Target, a cadherin domain of human protocadherin-15: TNSTYTVLVEENLPAGTTILQIEAKDVDLGANVSYRIRSPEVKHFFALHPFTGELSLLRSLDYEAFPDQEASITFLVEAFDIYGTMPPGIATVTVIVKDMNDYPPVF

Starting binder, an 88-residue minibinder: SSSREEYEELVRTFRELARELADDGEAERVVALFEETAEEFLREGDEEAARKARILFAWMQDQRDVLEDLVRARRARRARRARRSSSG

In silico complex, binder last:
Amino acid sequence: TNSTYTVLVEENLPAGTTILQIEAKDVDLGANVSYRIRSPEVKHFFALHPFTGELSLLRSLDYEAFPDQEASITFLVEAFDIYGTMPPGIATVTVIVKDMNDYPPVF
Amino acid sequence: SSSREEYEELVRTFRELARELADDGEAERVVALFEETAEEFLREGDEEAARKARILFAWMQDQRDVLEDLVRARRARRARRARRSSSG
């Protein structure tokens, strides 16, 4: 079955910070599971540890870079058996960027 | 060729790319994450190591591509700055 993860990330967290741990719960994958990001468009923002499932930032996220006040990034990840005996599981990850209000609006 | 030799070459490549990005503290932290991941795996030697090494190599190659793009962008910014300085 598909899983959905949502995580709030402050815009000033530094690169290298782990923001989420993805864990496959499908017992059909056996004892050894590996993870990868399926969506290539986000690989410049996130690294997914292939064995622990830890998702980490490759750069700080900038709330002000998102138009229309929808500061989120949604992408797909896969969990697969290292022996290749089972089809991969798919999960959706949504990263919501939290405004730190470093530049308050001028009234 | 061994998985270890290919792995060591990728790590060397990551360190070379990191040195070009050394003035950027975030890039240094990203490379440290990749190196820690690799060193953790190298400490665990058993028959599953070859399968995990192939997965790790593919993962590191993806991260190498990201780092190479960052280096390319930084080199372009430095080249533009140098031209502006010399042309006055």

The binder meets the target mainly through its second and third helices. At one end of the site, binder F41, R51, K52 and I55 cover a largely hydrophobic patch that includes target F51, F80, I82 and Y83. In the middle, binder T37 and W59 lie along target L48, H49 and P50. At the other end, binder D62, V66 and D69 face target K43 and H44, while binder V30 rests on target L58 and binder E26 on target A15.

All structures and outcomes here are computed predictions, and none has been measured in an experiment. Each mutant is built on the best design so far, called the template.

## Mutant 1

With E40→K + E48→R + I55→A, predicted affinity decreases. In the template, I55 on helix 3 nestles against target S34, F51, F80 and I82. Binder E48 only grazes target N32 and Y83, and binder E40 has no consistent partner.

The mutant cannot be placed reliably on the target, so its contacts are unknown. Alanine would leave much of the hydrophobic patch uncovered, a plausible cause, but the two charge reversals may also contribute. The starting design remains the template.

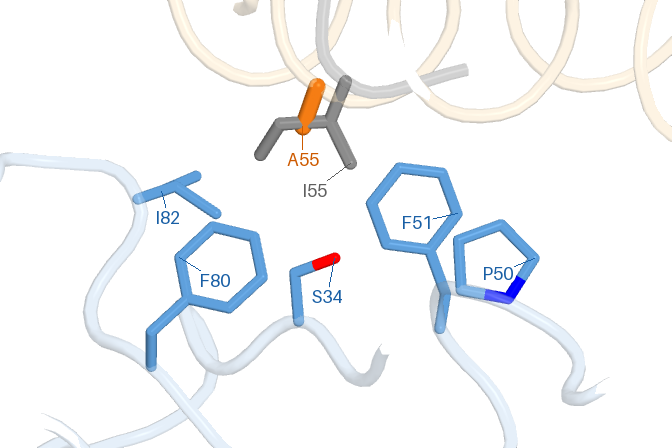
Binder I55→A with target S34, P50, F51, F80 and I82, showing the old side chain in gray, the new one in orange and target residues in blue. Dashes in these pictures mark polar contacts in a single prediction; the discussion ignores those that don't recur across predictions.

## Mutant 2

R29→Y + E40→D leaves predicted binding about the same. Both positions are on helix 2. Binder R29 skims target P14 and A15, whereas the tyrosine lies against target G16 and S56 and hydrogen-bonds to the serine. Position 40 has no lasting contact with either acidic side chain. Binder E26 meanwhile loses its contact with target A15, which may offset the gain. Neither mutation is kept.

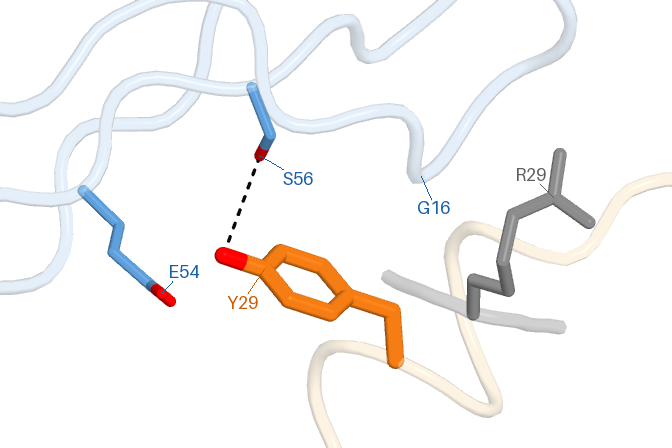
Binder R29→Y near target G16, E54 and S56, with the old binder overlaid on the new pose.

## Mutant 3

D62→E + V66→I outperforms the template in silico. On helix 3, E62 retains the aspartate's salt bridge to target K43 and also packs against that lysine. Binder V66 touches target H44 and L58, while I66 touches K43 and H44.

Each side chain grows by one carbon without changing character, and the extra reach probably gives a closer fit around target K43. Their separate effects are unknown. Both mutations enter the template.

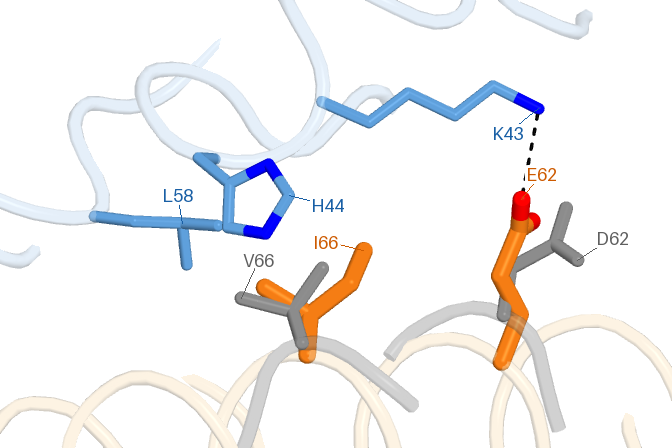
Binder D62→E and V66→I with target K43, H44 and L58.

## Mutant 4

W59→I is predicted to be damaging. The tryptophan, on helix 3, covers target L48 and P50 and hydrogen-bonds to the L48 backbone. Isoleucine keeps only the P50 contact, and its side chain has no polar group, which likely explains the decline.

Elsewhere, binder F34 picks up target P50, and binder E26 trades target A15 for a salt bridge with target R59. These gains evidently fall short, and the template keeps W59.

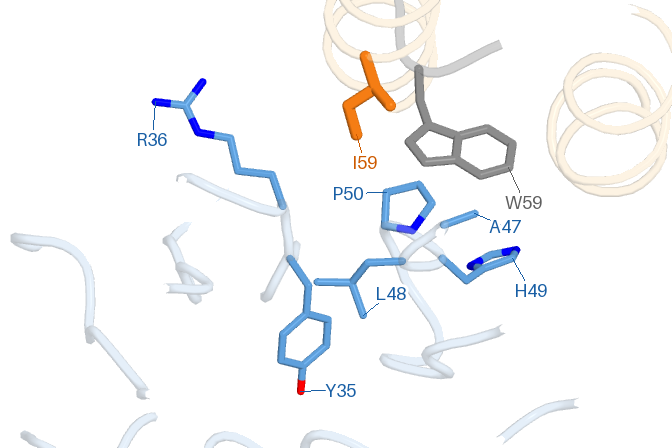
Binder W59→I beside target Y35, R36 and A47 through P50.

## Mutant 5

Predicted binding is weaker for F41→L + E62→R. The ring of binder F41, on helix 2, rests on target F51, which leucine hardly reaches. Binder R62 loses the glutamate's packing and salt bridge with target K43, as expected when one positive charge faces another.

Either loss could account for the result, and a new salt bridge from binder R29 to target E54 does not make up the difference. The template is unchanged.

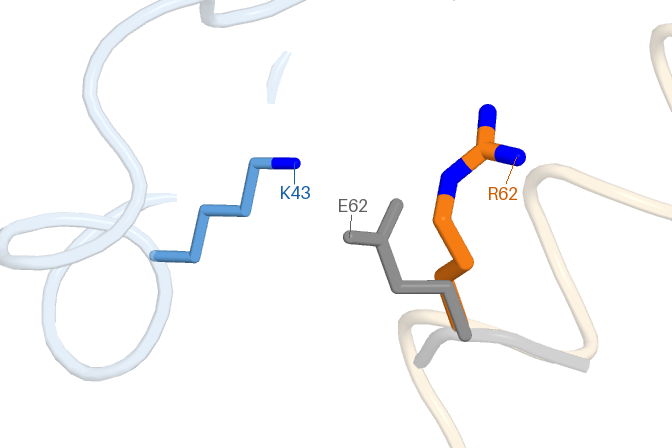
Binder E62→R with target K43.

## Mutant 6

I55→Y + D69→T sharply decreases predicted affinity. The mutant has no dependable docked arrangement, so only the template offers clues. There, binder I55 fits among target S34, F51, F80 and I82, while binder D69 merely brushes target H44. A bulky tyrosine crowding that patch is the likelier cause, though the pair is not separated. Both mutations are dropped.

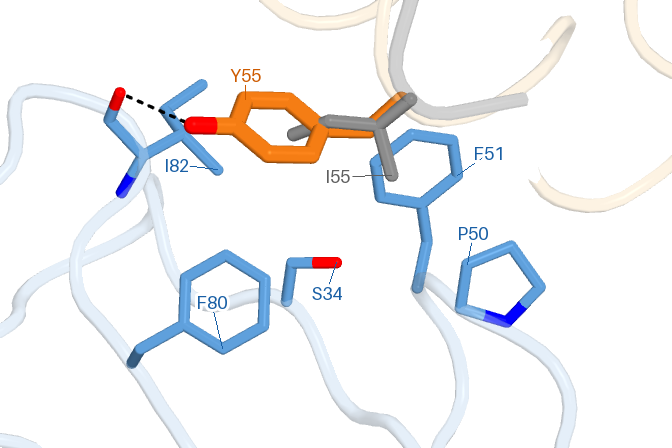
Binder I55→Y among target S34, P50, F51, F80 and I82.

## Mutant 7

L33→Q + E48→N is predicted to be tolerated, with no clear gain. On helix 2, both leucine and glutamine at position 33 make only glancing contacts around target H49. On helix 3, N48 turns the glutamate's faint contacts into hydrogen bonds with target N32 and Y83, and binder I66 adds a contact with target L58.

Hydrogen bonds at the rim of a site compete with water, which may be why these bring so little. The template stays as it is.

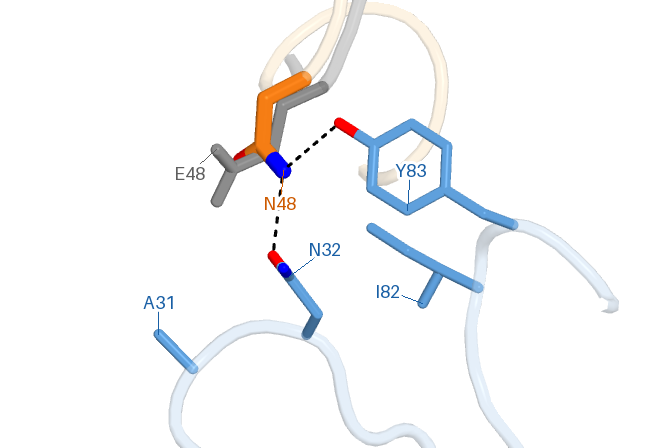
Binder E48→N with target A31, N32, I82 and Y83.

## Mutant 8

R29→T + F41→Y + I55→Y underperforms in silico. In the template, binder R29 lies against target G16, F41 against target F51, and I55 within the patch around target F80. The mutant's placement is too uncertain to read new contacts. Tyrosine at 55 again accompanies an unresolved complex, which suggests a poor fit without proving it. None of the three is retained.

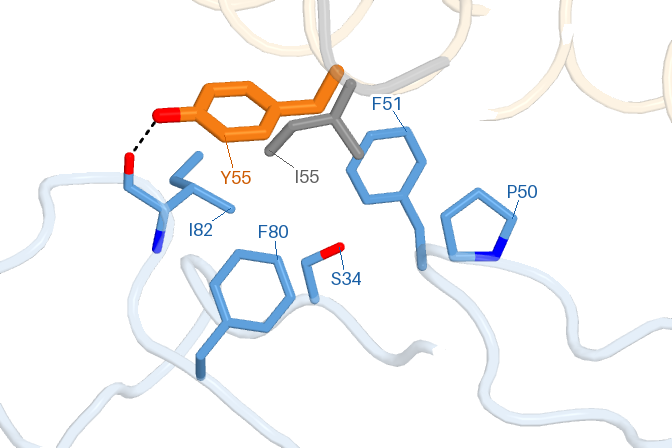
Binder I55→Y shown against target S34, P50, F51, F80 and I82.

## Mutant 9

F41→Y alone leaves predicted affinity essentially unchanged. Tyrosine sits on target F51 as phenylalanine does, so the aromatic ring appears sufficient and the hydroxyl harmless. This shifts suspicion for mutant 8 toward its other mutations, especially I55→Y. The template keeps F41.

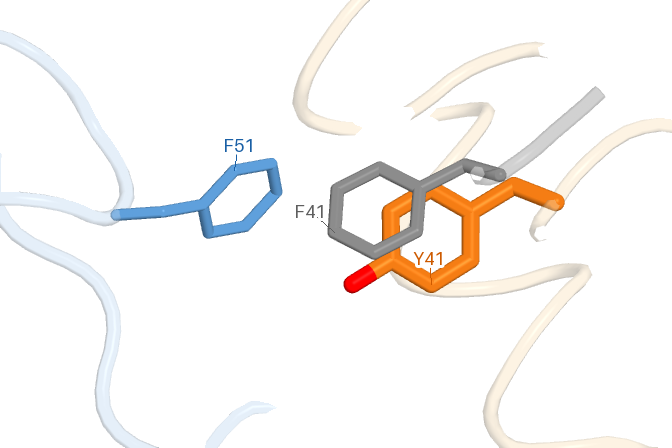
Binder F41→Y beside target F51.

## Mutant 10

With I55→M + L70→Y, predicted binding is weaker. Methionine still reaches target F51, F80 and I82 but loses target S34. Farther along helix 3, binder L70 lightly touches target H44 and R59, and Y70 packs against that arginine.

These modest changes do not clearly explain the result. A flexible methionine may fill the patch less well than a branched isoleucine, or the tyrosine may carry its own cost. Neither is adopted.

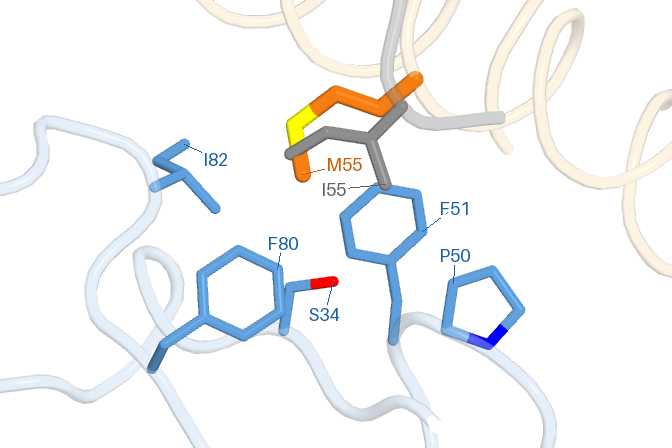
Binder I55→M with target S34, P50, F51, F80 and I82.

## Mutant 11

W59→E greatly increases predicted affinity. Glutamate gives up the tryptophan's packing and hydrogen bond with target L48, keeps target P50, and forms a salt bridge with target K43, already the partner of binder E62. In addition, binder F34 and L56 settle onto target P50, and binder E48 hydrogen-bonds to target Y83.

Since isoleucine here weakens predicted binding, removing bulk is not enough. A slimmer polar side chain seems to suit the surroundings of target K43 while letting neighbouring residues close in. E59 joins the template.

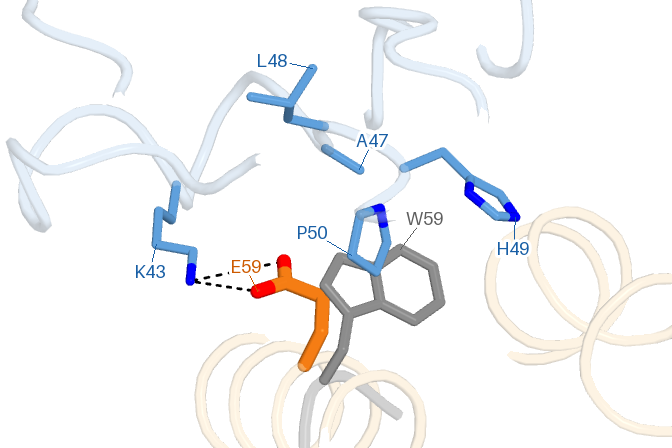
Binder W59→E with target K43 and A47 through P50.

## Mutant 12

E26→D + L33→R + F34→W is predicted to be advantageous. In the loop before helix 2, binder E26 has no stable partner, whereas D26 and nearby D24 both form backbone-to-backbone hydrogen bonds with target A15. Binder R33 replaces a marginal leucine contact with a salt bridge to target E54. Binder W34 covers target H49 and P50 as phenylalanine does, but with a larger ring system. On helix 1, L21 gains a contact with target R59.

Loop seating, charge pairing and broader packing could each help, and no single mutation can be credited. All three are carried into the template.

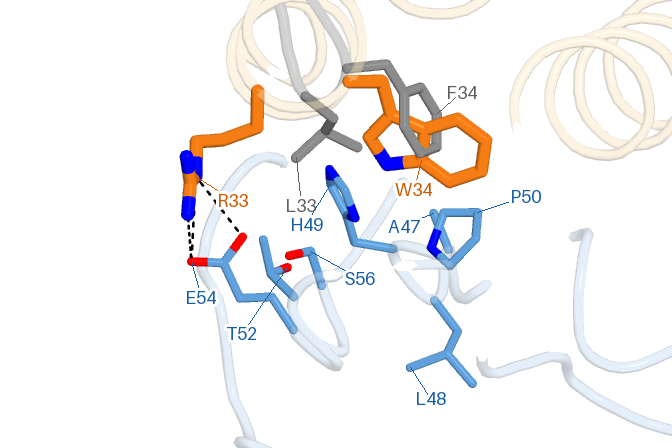
Binder F34→W and L33→R with target A47 through P50, T52, E54 and S56.

## Mutant 13

A22→Y + I55→S underperforms by a wide margin in silico. Serine holds none of the isoleucine's contacts with target F51, F80 and I82. In the binder loop, A22 grazes target A15 and L58, but Y22 lands on target H49, and the binder as a whole shifts.

Binder E59 gains a salt bridge to target R36, while the loop's hydrogen bonds to target A15 and the contact of binder L21 with target R59 disappear. An emptied patch, an oversized loop residue or both could drive the movement. The mutant is set aside.

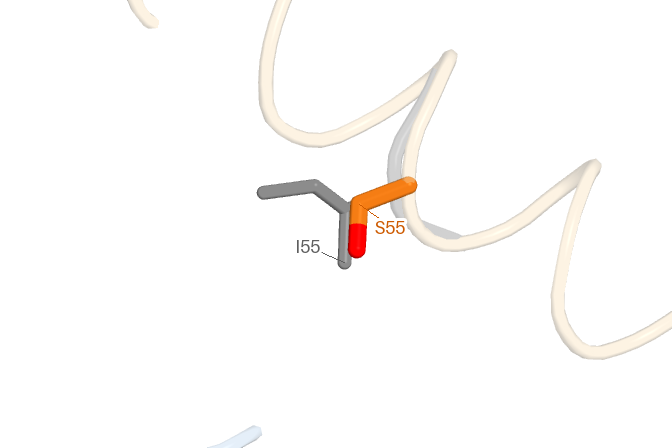
Binder I55→S with the old binder overlaid on the new pose and no target residue near enough to draw.

## Mutant 14

Predicted binding is much weaker with W34→V + L70→D. Valine loses the tryptophan's hold on target H49 and P50. Binder L70 packs against target H44 and R59 in this template, and aspartate substitutes a hydrogen bond to H44 and a salt bridge to R59.

The binder loop again loses its backbone hydrogen bonds to target A15, although D26 now leans on that residue. Binder L21 leaves target R59, and binder I55 regains target S34. The new contacts apparently cannot repay the lost packing and loop bonds, and the template stands.

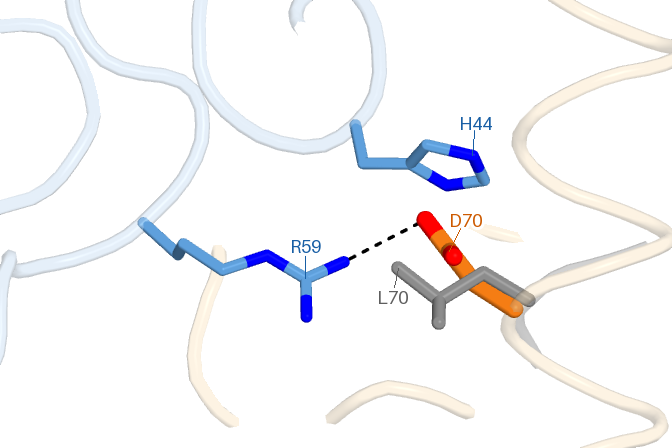
Binder L70→D with target H44 and R59.

## Mutant 15

K52→R performs about as well as the template in silico. On helix 3, both side chains lie across target F51 and I82, and arginine adds hydrogen bonds to target N32 and the backbone of target A31. The shared packing probably matters more than polar bonds at this rim, echoing mutant 7. The template keeps K52.

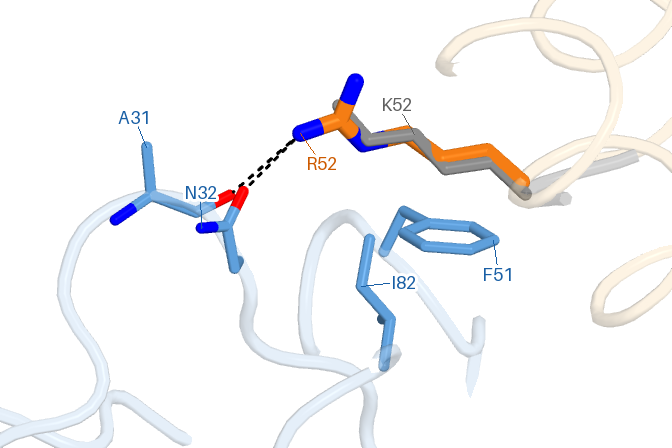
Binder K52→R with target A31, N32, F51 and I82.

## Mutant 16

R33→N + L56→I + E59→Q makes little difference to predicted affinity. Binder N33 loses the salt bridge to target E54 but makes a backbone hydrogen bond to target H49. Binder I56 covers target P50 and F51 as leucine does. Binder Q59 gives up the salt bridge to target K43, keeps target P50, touches target R36 and hydrogen-bonds to the backbone of target Y35. Nearby, binder W34 gains target L48 and binder Q63 loses target A47.

The two salt bridges thus seem replaceable when other polar contacts form. The mutations are not carried forward.

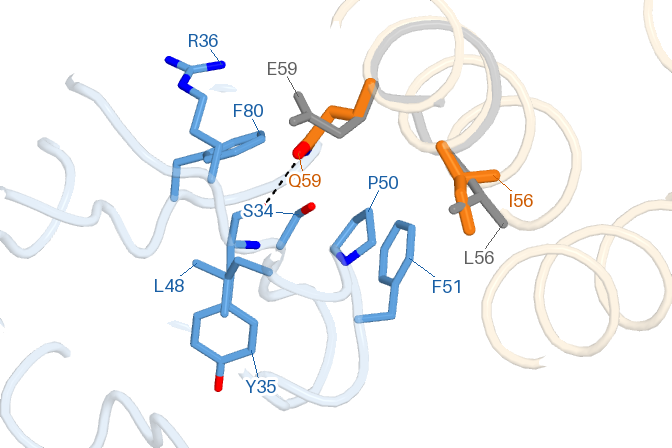
Binder E59→Q and L56→I with target S34, Y35, R36, L48, P50, F51 and F80.

## Final design

The best design is mutant 12: SSSREEYEELVRTFRELARELADDGDAERVVARWEETAEEFLREGDEEAARKARILFAEMQEQRDILEDLVRARRARRARRARRSSSG

It differs from the start by E26→D + L33→R + F34→W + W59→E + D62→E + V66→I. Its predicted binding is far stronger than the starting binder's, and its interface is modelled with confidence.

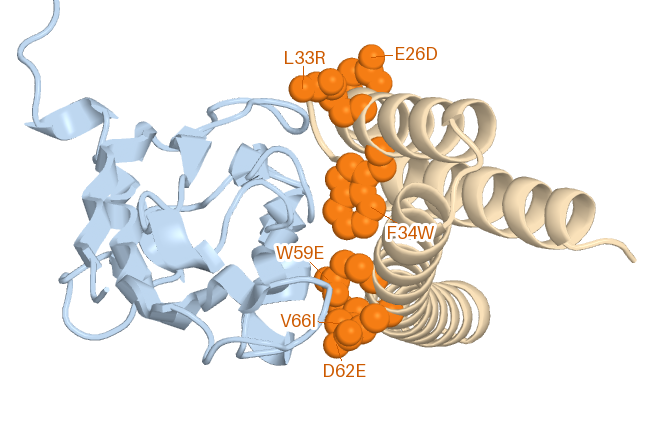
The whole final complex, with the target in pale blue, the binder in pale orange and side chains that differ from the start as orange spheres.

## What the target wants

The predictions favor hydrophobic cover over target P50, F51, F80 and I82. Isoleucine is the preferred residue at binder position 55: every mutant with alanine, serine, methionine or tyrosine there fares worse, though each carries other mutations. Around it, the better models have an aromatic ring at 34 over target H49 and P50, phenylalanine or tyrosine at 41, lysine or arginine at 52, and leucine or isoleucine at 56.

Near target K43 and H44, they favor a polar residue at binder position 59. Glutamate gives a large predicted gain on its own, and glutamine is tolerated in combination. Glutamate at 62 and isoleucine at 66 help as a pair, with leucine retained at 70. The best model also pairs binder R33 with target E54, a contact that appears replaceable, and holds the backbone of binder D24 and D26 against target A15.

The predictions argue against isoleucine at binder position 59 and, on the less direct evidence of combined mutations, against a bulky residue at 22, smaller aliphatic residues at 34 or 41, a positive charge at 62, and aspartate or tyrosine at 70. Extra hydrogen bonds at the rim, from binder positions 29, 48 or 52, bring no clear predicted benefit.